A proline wedged between two tyrosines marks the site considered here, a patch of strands and loops on an endonuclease/exonuclease/phosphatase domain-containing protein from the spider Araneus ventricosus. The binder is a nanobody. Every structure and every verdict on binding below is predicted by computation, and none is measured.

The target sequence is: MLKIVFWNANGIKTKINEFRLFVNKYCPDAILLQETHLRPDRKIFLANYNSYYSYRANQHPQHPSGGTAILIRNNIPHNHIIPPNLRYVEACVVAINFKNQDPITLTSIYVPPTSDTSIFTFDIEVLLQISPNQILCGDYNAHHTSWGCNYDCPRGNSIKAFALQAGLEILAPSTPTKFGTNSANTTDFAIVKKFLYPYETHSISELSSNHNPIKLNFFLQYSIPKYPGKLKTNWKKFKDTLKNSEFINPHFVNTFQDLLF

The starting nanobody is: EVQLVESGGGLVQAGGSLRLSCAASGFTFSSSNMGWYRQAPGKQRVVVASIVSNGITFYPDSVKGRFTISRDNAKNTVYLQMNSLKPEDTAVYYCAKLYGRNVNRPDHWGQGTQVTVSS

The two are predicted to dock like this:
Amino acid sequence: MLKIVFWNANGIKTKINEFRLFVNKYCPDAILLQETHLRPDRKIFLANYNSYYSYRANQHPQHPSGGTAILIRNNIPHNHIIPPNLRYVEACVVAINFKNQDPITLTSIYVPPTSDTSIFTFDIEVLLQISPNQILCGDYNAHHTSWGCNYDCPRGNSIKAFALQAGLEILAPSTPTKFGTNSANTTDFAIVKKFLYPYETHSISELSSNHNPIKLNFFLQYSIPKYPGKLKTNWKKFKDTLKNSEFINPHFVNTFQDLLF
Amino acid sequence: EVQLVESGGGLVQAGGSLRLSCAASGFTFSSSNMGWYRQAPGKQRVVVASIVSNGITFYPDSVKGRFTISRDNAKNTVYLQMNSLKPEDTAVYYCAKLYGRNVNRPDHWGQGTQVTVSS
Repeated sequence: MLKIVFWNANGIKTKINEFRLFVNKYCPDAILLQETHLRPDRKIFLANYNSYYSYRANQHPQHPSGGTAILIRNNIPHNHIIPPNLRYVEACVVAINFKNQDPITLTSIYVPPTSDTSIFTFDIEVLLQISPNQILCGDYNAHHTSWGCNYDCPRGNSIKAFALQAGLEILAPSTPTKFGTNSANTTDFAIVKKFLYPYETHSISELSSNHNPIKLNFFLQYSIPKYPGKLKTNWKKFKDTLKNSEFINPHFVNTFQDLLF
Repeated sequence: EVQLVESGGGLVQAGGSLRLSCAASGFTFSSSNMGWYRQAPGKQRVVVASIVSNGITFYPDSVKGRFTISRDNAKNTVYLQMNSLKPEDTAVYYCAKLYGRNVNRPDHWGQGTQVTVSS
């Protein structure tokens, strides 16, 4: 079973202790965070997890803002992917390399509420080109009745139409994920491309944010290689070296033999 | 109208086997995702197997290696082969049609069939 948690933390720095307790309770394979509000080079230290970050550019000197992260178990073979130029969304990307399976790309995505109601889907198209198996989890800031909201908003209509056109599936929990003074809506969900495993998903009423953490479990069988994270480190360094030698087109590979492009 | 009719339940001794069948009608079976669930006395109904229309299967650890779900699209039938049965497997077993692939969102149920495993 692949166990994913994603959460708009709305700042993680003051919540680290409760976050560690939550992780120990639910034991996820991967944790996808939005709105970490971390300054560049600040990291979350969590035992048995590697962490990868996309920091917001041009943060206020005294008010850290935005950013996404992925924390993933050390024993899961994976590599960090720097997506091509994104203009409208914030994203952090990791590829999982299970034995005898095609690579699975996990993306922590944040769509700012001030973004244009339709143009942000160009960045989602860029993310979808990274690999054939995509799981984009995050805060879309989008309302639509088809995933359990009380109304349709323009951004929600755009996501619904885009998902239909691109053959994507929206995996949303059955209870609200975001809470205001007099509102409860589902704005945190996953979008998948041709990832046809049985799953379960729940909005968990825990942690200190106006967003709940979302559990998403895919029921697939996978094997973890017996050799250690030392080899994982060498694999990352090797892929980075190959990326630096390829100057013309950023693209992605699914295995060691399928290099960028 | 969606209909799901289970059969093949009964009394069996520990270590024995049973095969459950679920005859489906009133929907396009070949494009549908199906599951088997069980409810022990005083407990909630839980998934024991699921099968996607493309043949991908899932089993919880409690039955993995002992239970096998399969489908026959020509007969509109889903099966549950239960081997090495234990007294803990005693329950009413339900066939269900899923909403998409979400195992927590069955949208249609059969009537259930009793399976009793004696020691």

Residues are numbered sequentially along each chain, not by an antibody scheme. Each round mutates the reference, meaning the best design so far. At first that is the starting nanobody, which cannot be placed on the target with confidence.

What effect do N54M in CDR2 and R101M in CDR3 have on the binder's affinity? Predicted affinity decreases. A polar amide and a positive charge each give way to nonpolar methionine, but neither design has a reliable pose, so contacts cannot explain the drop. The start remains the reference.

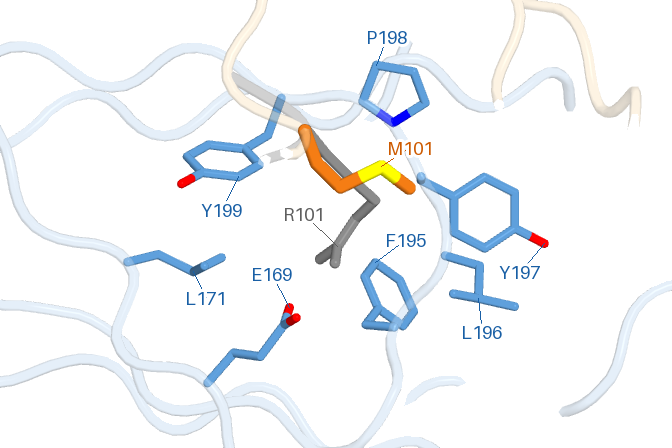
R101M is shown with the old side chain in gray, the new one in orange and target residues, including Glu169, Leu196 and Tyr197, in blue. The close-ups each come from a single predicted structure, whose polar contacts are dashed; the text follows the consensus of the predictions, so the two can differ.

If the binder carried I56D and F58R, would its binding get stronger? No, it is predicted to weaken instead. Two hydrophobic CDR2 residues become charged, which might remove useful packing surface, although the binder's placement is still too uncertain to tell. Neither mutation is kept.

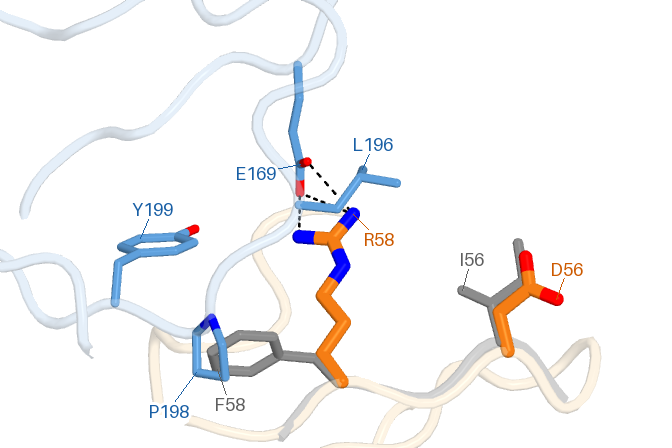
F58R and I56D appear with target Glu169, Leu196, Pro198 and Tyr199, with the old binder laid onto the new pose.

With R101L, is binding tightened or loosened? Loosened, by the look of the prediction. Again there is no dependable pose, but this single CDR3 mutation suggests that arginine offers something leucine lacks, perhaps charge, reach or hydrogen bonding. The binder keeps Arg101.

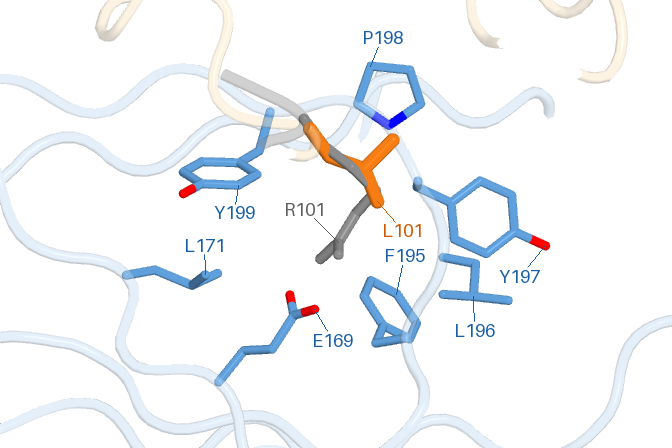
R101L is drawn with target Glu169, Leu171 and the stretch from Phe195 to Tyr199.

Which binds more tightly, the variant with F58W and G100R or the reference? The variant is predicted to, and it takes up a well-defined pose. In CDR2, Trp58 lays its broad ring against target Phe219. In CDR3, Arg100 rests against target Glu169 and hydrogen-bonds to the backbone of target Ile170, using a side chain where glycine has none. Either mutation could account for the gain, and both enter the new reference.

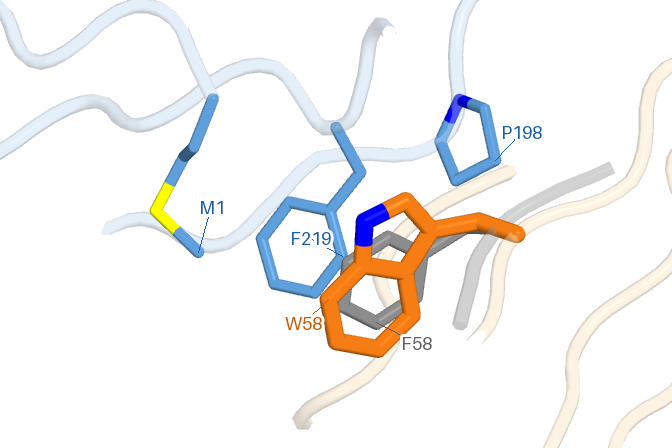
F58W is shown with target Met1, Pro198 and Phe219.

Do V52M and W58K, both in CDR2, give better affinity than the reference has? No, predicted affinity is about equal. Binder Met52 keeps valine's contact with target Pro198 and also reaches Phe219. Binder Lys58 still lies against Phe219 and adds a salt bridge to target Glu200.

The pose shifts as well. Binder Asn33 meets target Pro198, binder Asn54 hydrogen-bonds to the Phe219 backbone, and binder Ile56 moves from target Tyr197 to Phe219. Meanwhile binder Arg101 loses its hydrogen bond to the target's Phe195 backbone, and binder Asn104 stops packing against Glu200. Gains and losses plausibly cancel, and the reference stands.

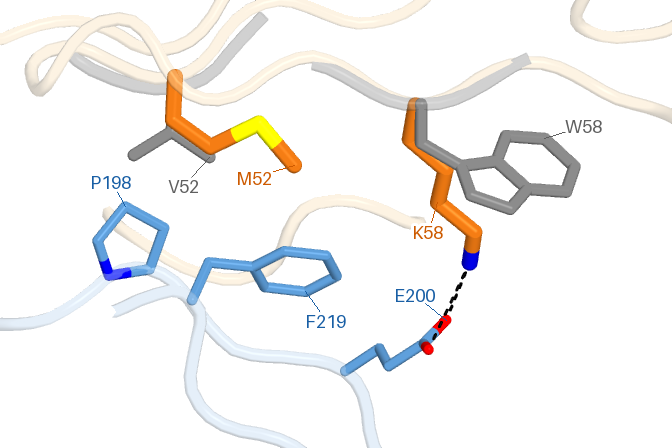
W58K and V52M appear with target Pro198, Glu200 and Phe219, with the old binder laid onto the new pose.

How do I56R and R100P affect affinity? It decreases sharply in the prediction, and the pose becomes uncertain. In the reference, binder Ile56 sits against target Tyr197 while binder Arg100 engages target Glu169 and Ile170. A charge may suit the first spot poorly, and proline may distort CDR3 at the second, but this round cannot separate the two. Both are dropped.

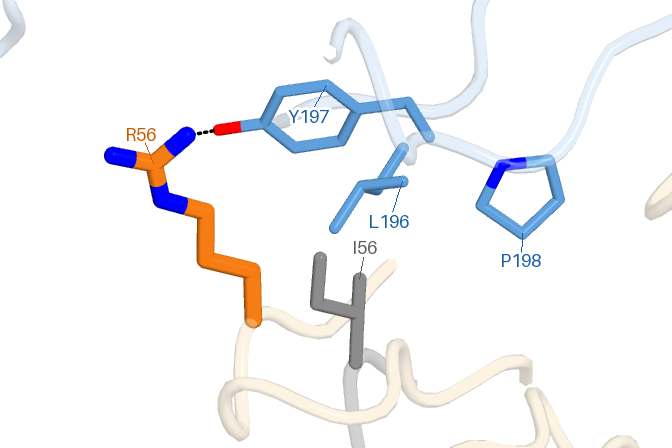
I56R is drawn with target Leu196, Tyr197 and Pro198.

If the binder carried W58F and R100P, would it bind more strongly? No, it is expected to bind far more weakly, and no reliable pose remains. The binder ring that meets target Phe219 shrinks, and the arginine that reaches target Glu169 and Ile170 disappears. Proline is common to this round and the previous one, which makes it a suspect without isolating it. The reference is unchanged.

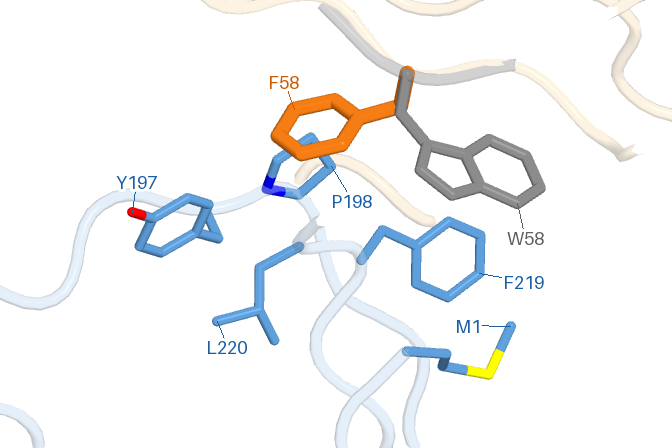
W58F appears with target Met1, Pro198, Phe219 and Leu220, with the variant laid onto the earlier design's pose.

Does N104S tighten or loosen binding? It tightens it greatly, according to the model. In CDR3, Asn104 both presses against and hydrogen-bonds to target Glu200 and His202. Serine keeps the hydrogen bonds without the packing, and binder Arg101 gains a hydrogen bond to the backbone of target Leu196. A smaller polar side chain probably lets the loop settle more comfortably against this target strand. Ser104 joins the reference.

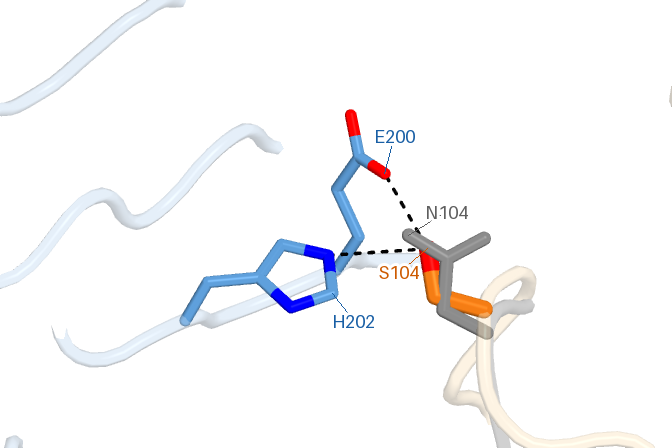
N104S is shown with target Glu200 and His202.

Between the reference and a variant with R100G and S104I, which binds more tightly? The reference does, by a wide predicted margin, and the variant cannot be placed reliably. Glycine gives up the contacts of binder Arg100 with target Ile170 and Glu169, which by now include a salt bridge to the glutamate. Isoleucine is bulkier than serine and has no hydroxyl to offer target Glu200 and His202. Either loss could matter, and neither mutation is kept.

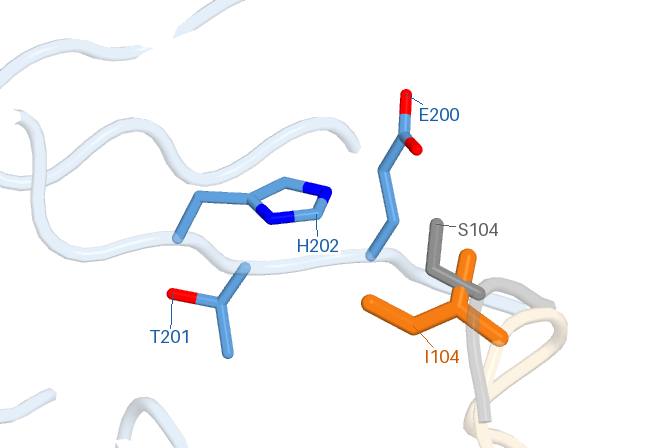
S104I is drawn with target Glu200, Thr201 and His202.

Do W58F and R105D improve on the reference's affinity? No, computed affinity is much poorer. Binder Trp58 now spans target Met1, Phe219 and Leu220, whereas phenylalanine reaches only Phe219. In CDR3, Arg105 leans on target Ser174, which the shorter aspartate only grazes, and binder Arg100 also stops packing against target Glu169. Thinner contact in several places may explain the fall, and the reference stays.

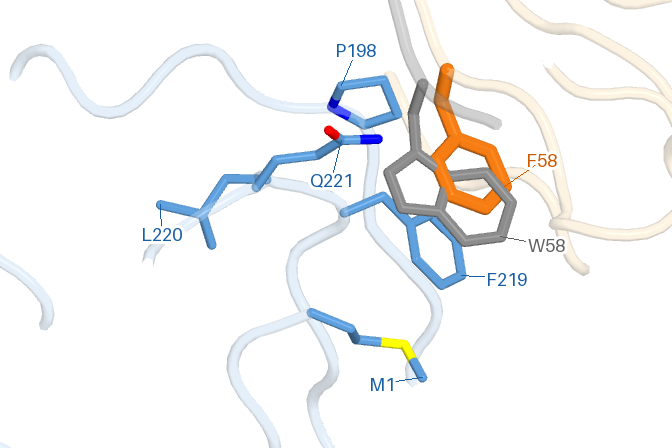
W58F is shown with target Met1, Pro198, Phe219, Leu220 and Gln221.

What does S50G do to affinity? Predicted affinity decreases steeply. Ser50 in CDR2 only brushes target Pro198, glycine makes no lasting contact, and binder Trp58 loses touch with target Met1. These small changes hardly explain so large a drop, though a side chain here may help support its neighbors. The mutation is discarded.

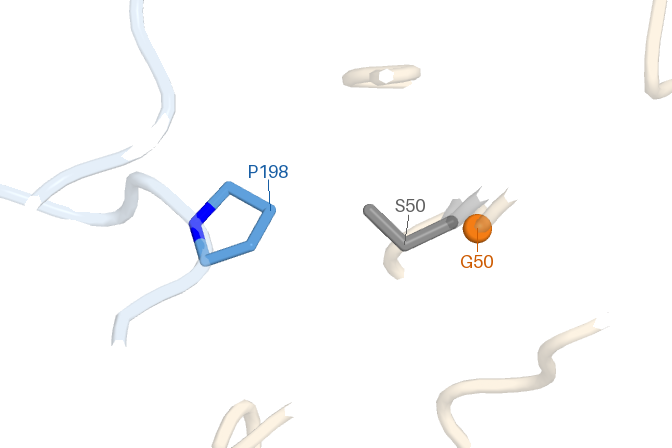
S50G is drawn with target Pro198.

Would binding get stronger if the binder carried N102L? No, the model has it weakening greatly. Asn102 in CDR3 rests against target Tyr199. Leucine instead contacts target Pro198 and Phe219, with a main-chain hydrogen bond to Tyr199, and the binder adopts a different pose. The new hydrophobic contacts seem to come at the cost of a better overall arrangement, so Asn102 stays.

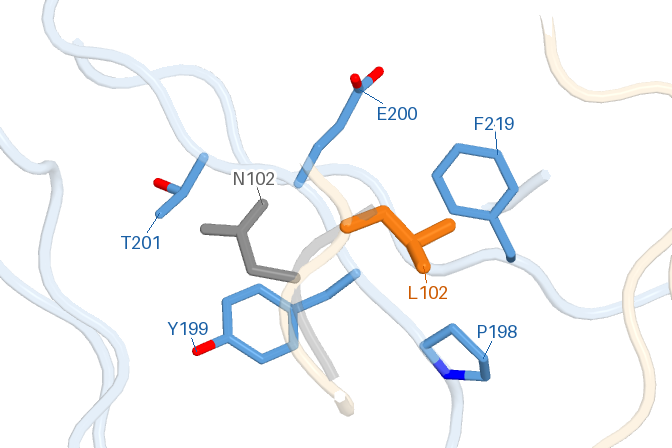
N102L is shown with target residues including Pro198, Tyr199 and Phe219.

With S50D and I56Y, is binding tightened or loosened? Loosened considerably, the prediction suggests. Where serine skims target Pro198, binder Asp50 puts a negative charge near target Glu200, a likely repulsion. Binder Tyr56 trades isoleucine's contact with target Tyr197 for Phe219, Leu220 and Gln221, and the binder's framework Lys64 loses its hydrogen bond to Gln221. Either mutation may be responsible, and both are set aside.

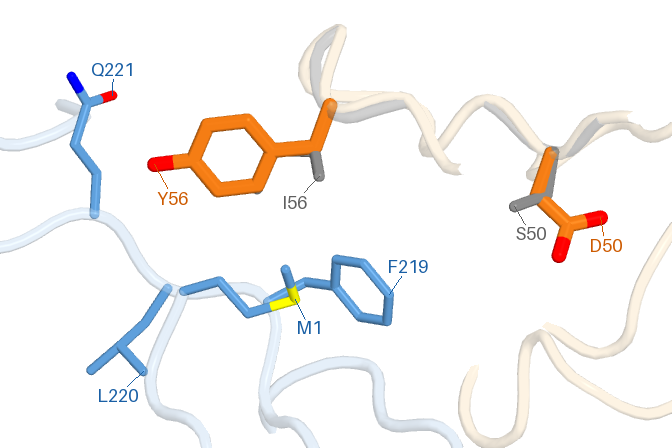
I56Y and S50D appear with target Met1, Phe219, Leu220 and Gln221, with the old binder laid onto the new pose.

When W58F and R100P are made with Ser104 in place, does the variant or the reference bind more tightly? The reference does, as modelled, and it is retained. Binder Phe58 holds target Phe219 but not Met1 or Leu220. Binder Pro100 loses arginine's contacts with target Glu169 and Ile170 and scarcely reaches Pro198.

As the pose shifts, binder Val52 gains target Phe219, and binder Ile56 leaves target Tyr197 for Phe219 and Leu220. Hydrogen bonds from binder Lys64 to target Gln221 and from binder Ser104 to target Glu200 vanish. The new packing apparently fails to repay these losses.

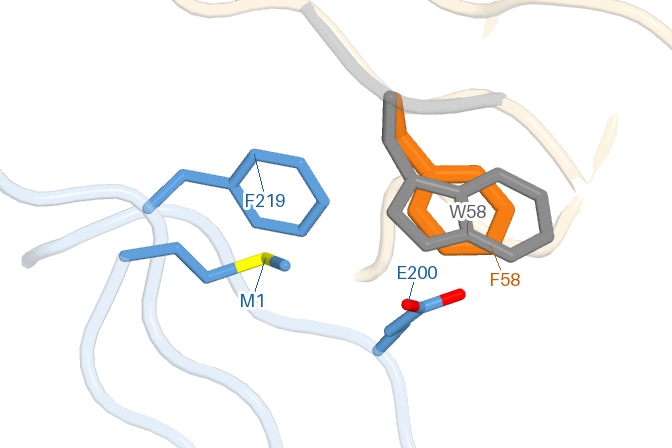
W58F appears with target Met1, Glu200 and Phe219, with the old binder laid onto the new pose.

Do W58Y and R100M give better affinity than the reference has? Yes, predicted affinity is better. Binder Tyr58 keeps target Phe219 and exchanges Met1 and Leu220 for Pro198. Binder Met100 still lies along target Glu169, without the salt bridge or the hydrogen bond to Ile170. Those polar contacts thus appear dispensable, and a long, flexible side chain may be what position 100 needs. The gain cannot be assigned to either mutation alone, and both are carried forward.

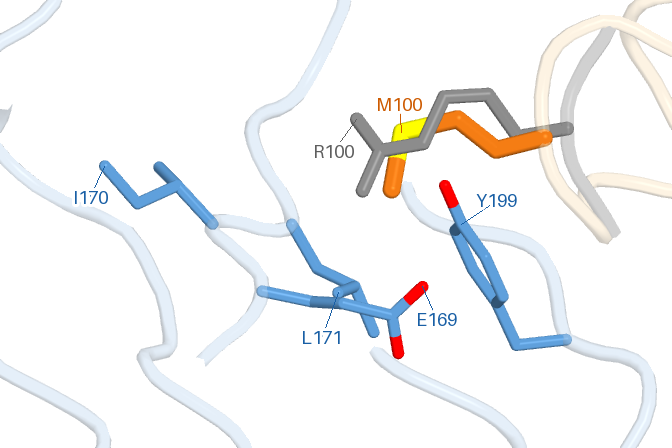
R100M is drawn with target Glu169, Ile170, Leu171 and Tyr199.

What is the effect of S50V and Y58W on affinity? Computed affinity increases. Binder Val50 sits against target Pro198, which serine hardly reaches, while binder Trp58 gives up tyrosine's contact with that proline, keeps target Phe219 and regains Met1. A small nonpolar side chain plausibly suits the proline ring, consistent with the poor showing of glycine and aspartate at position 50, though valine is not tested alone. This variant becomes the reference.

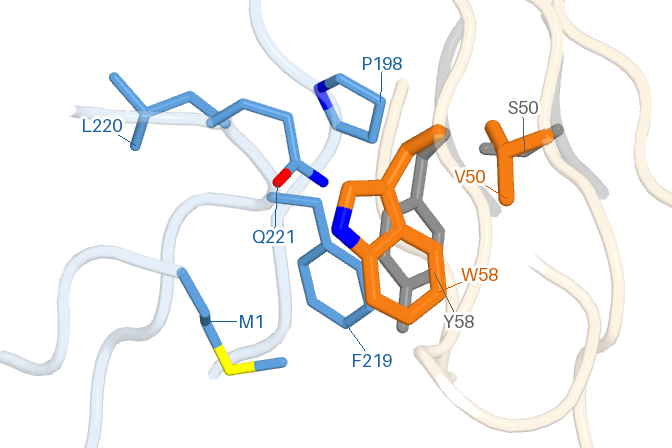
Y58W and S50V are shown with target residues including Met1, Pro198 and Phe219.

If the binder carried Y59L, would its binding get stronger? No, it is predicted to stay about the same. Tyrosine and leucine at this CDR2 position each make only glancing contact with target Gln221, so there is probably little to gain or lose. The reference keeps Tyr59.

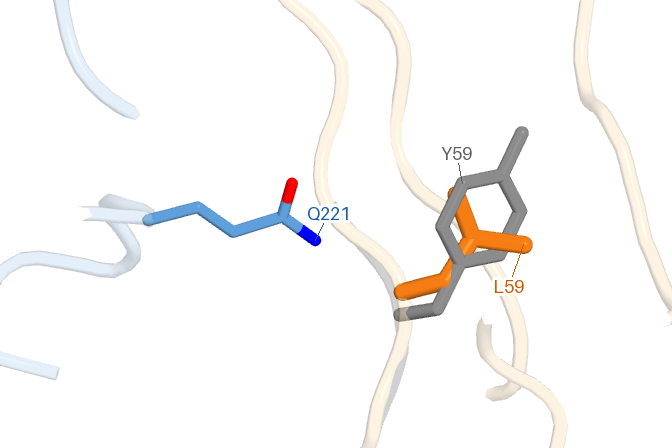
Y59L is drawn with target Gln221.

The best design overall carries S50V, F58W, G100M and N104S. It has a confidently modelled interface and is predicted to bind far better than the start.

Its sequence is: EVQLVESGGGLVQAGGSLRLSCAASGFTFSSSNMGWYRQAPGKQRVVVAVIVSNGITWYPDSVKGRFTISRDNAKNTVYLQMNSLKPEDTAVYYCAKLYMRNVSRPDHWGQGTQVTVSS

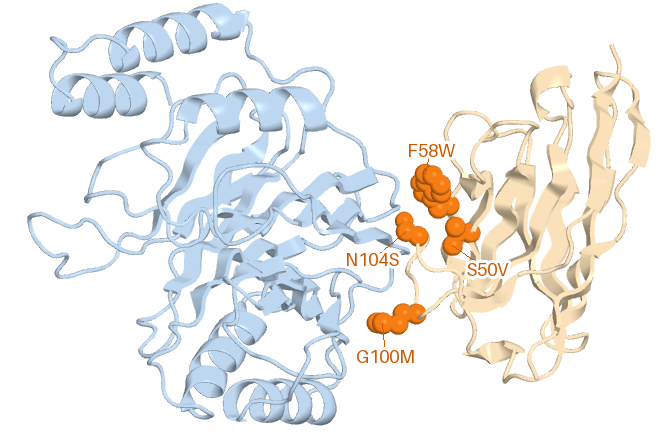
The whole final complex shows the target in pale blue and the binder in pale orange, with side chains that differ from the start as orange spheres.

For this target, the predictions favor a CDR3 that pairs with the backbone of target Tyr199 through the main chain of binder Arg101 and Val103. Arginine is preferred at 101, where it forms a salt bridge with target Glu169 and hydrogen-bonds to the target backbone from Phe195 to Tyr197. Around it, the favored binder has a long side chain such as methionine at 100, asparagine at 102 against Tyr199, a small hydrogen-bonding serine at 104 for target Glu200 and His202, and arginine at 105 beside target Ser174.

In CDR2 they favor mostly hydrophobic packing: valines at 50 and 52 on target Pro198, isoleucine at 56 on target Tyr197, and tryptophan or tyrosine at 58 on target Phe219, with framework Lys64 bonding to target Gln221. Single mutations argue against glycine at binder position 50 and leucine at 101 or 102. Paired mutations argue, less certainly, against aspartate at 50 or 105, a charge or tyrosine at 56, phenylalanine at 58, glycine or proline at 100, and isoleucine at 104.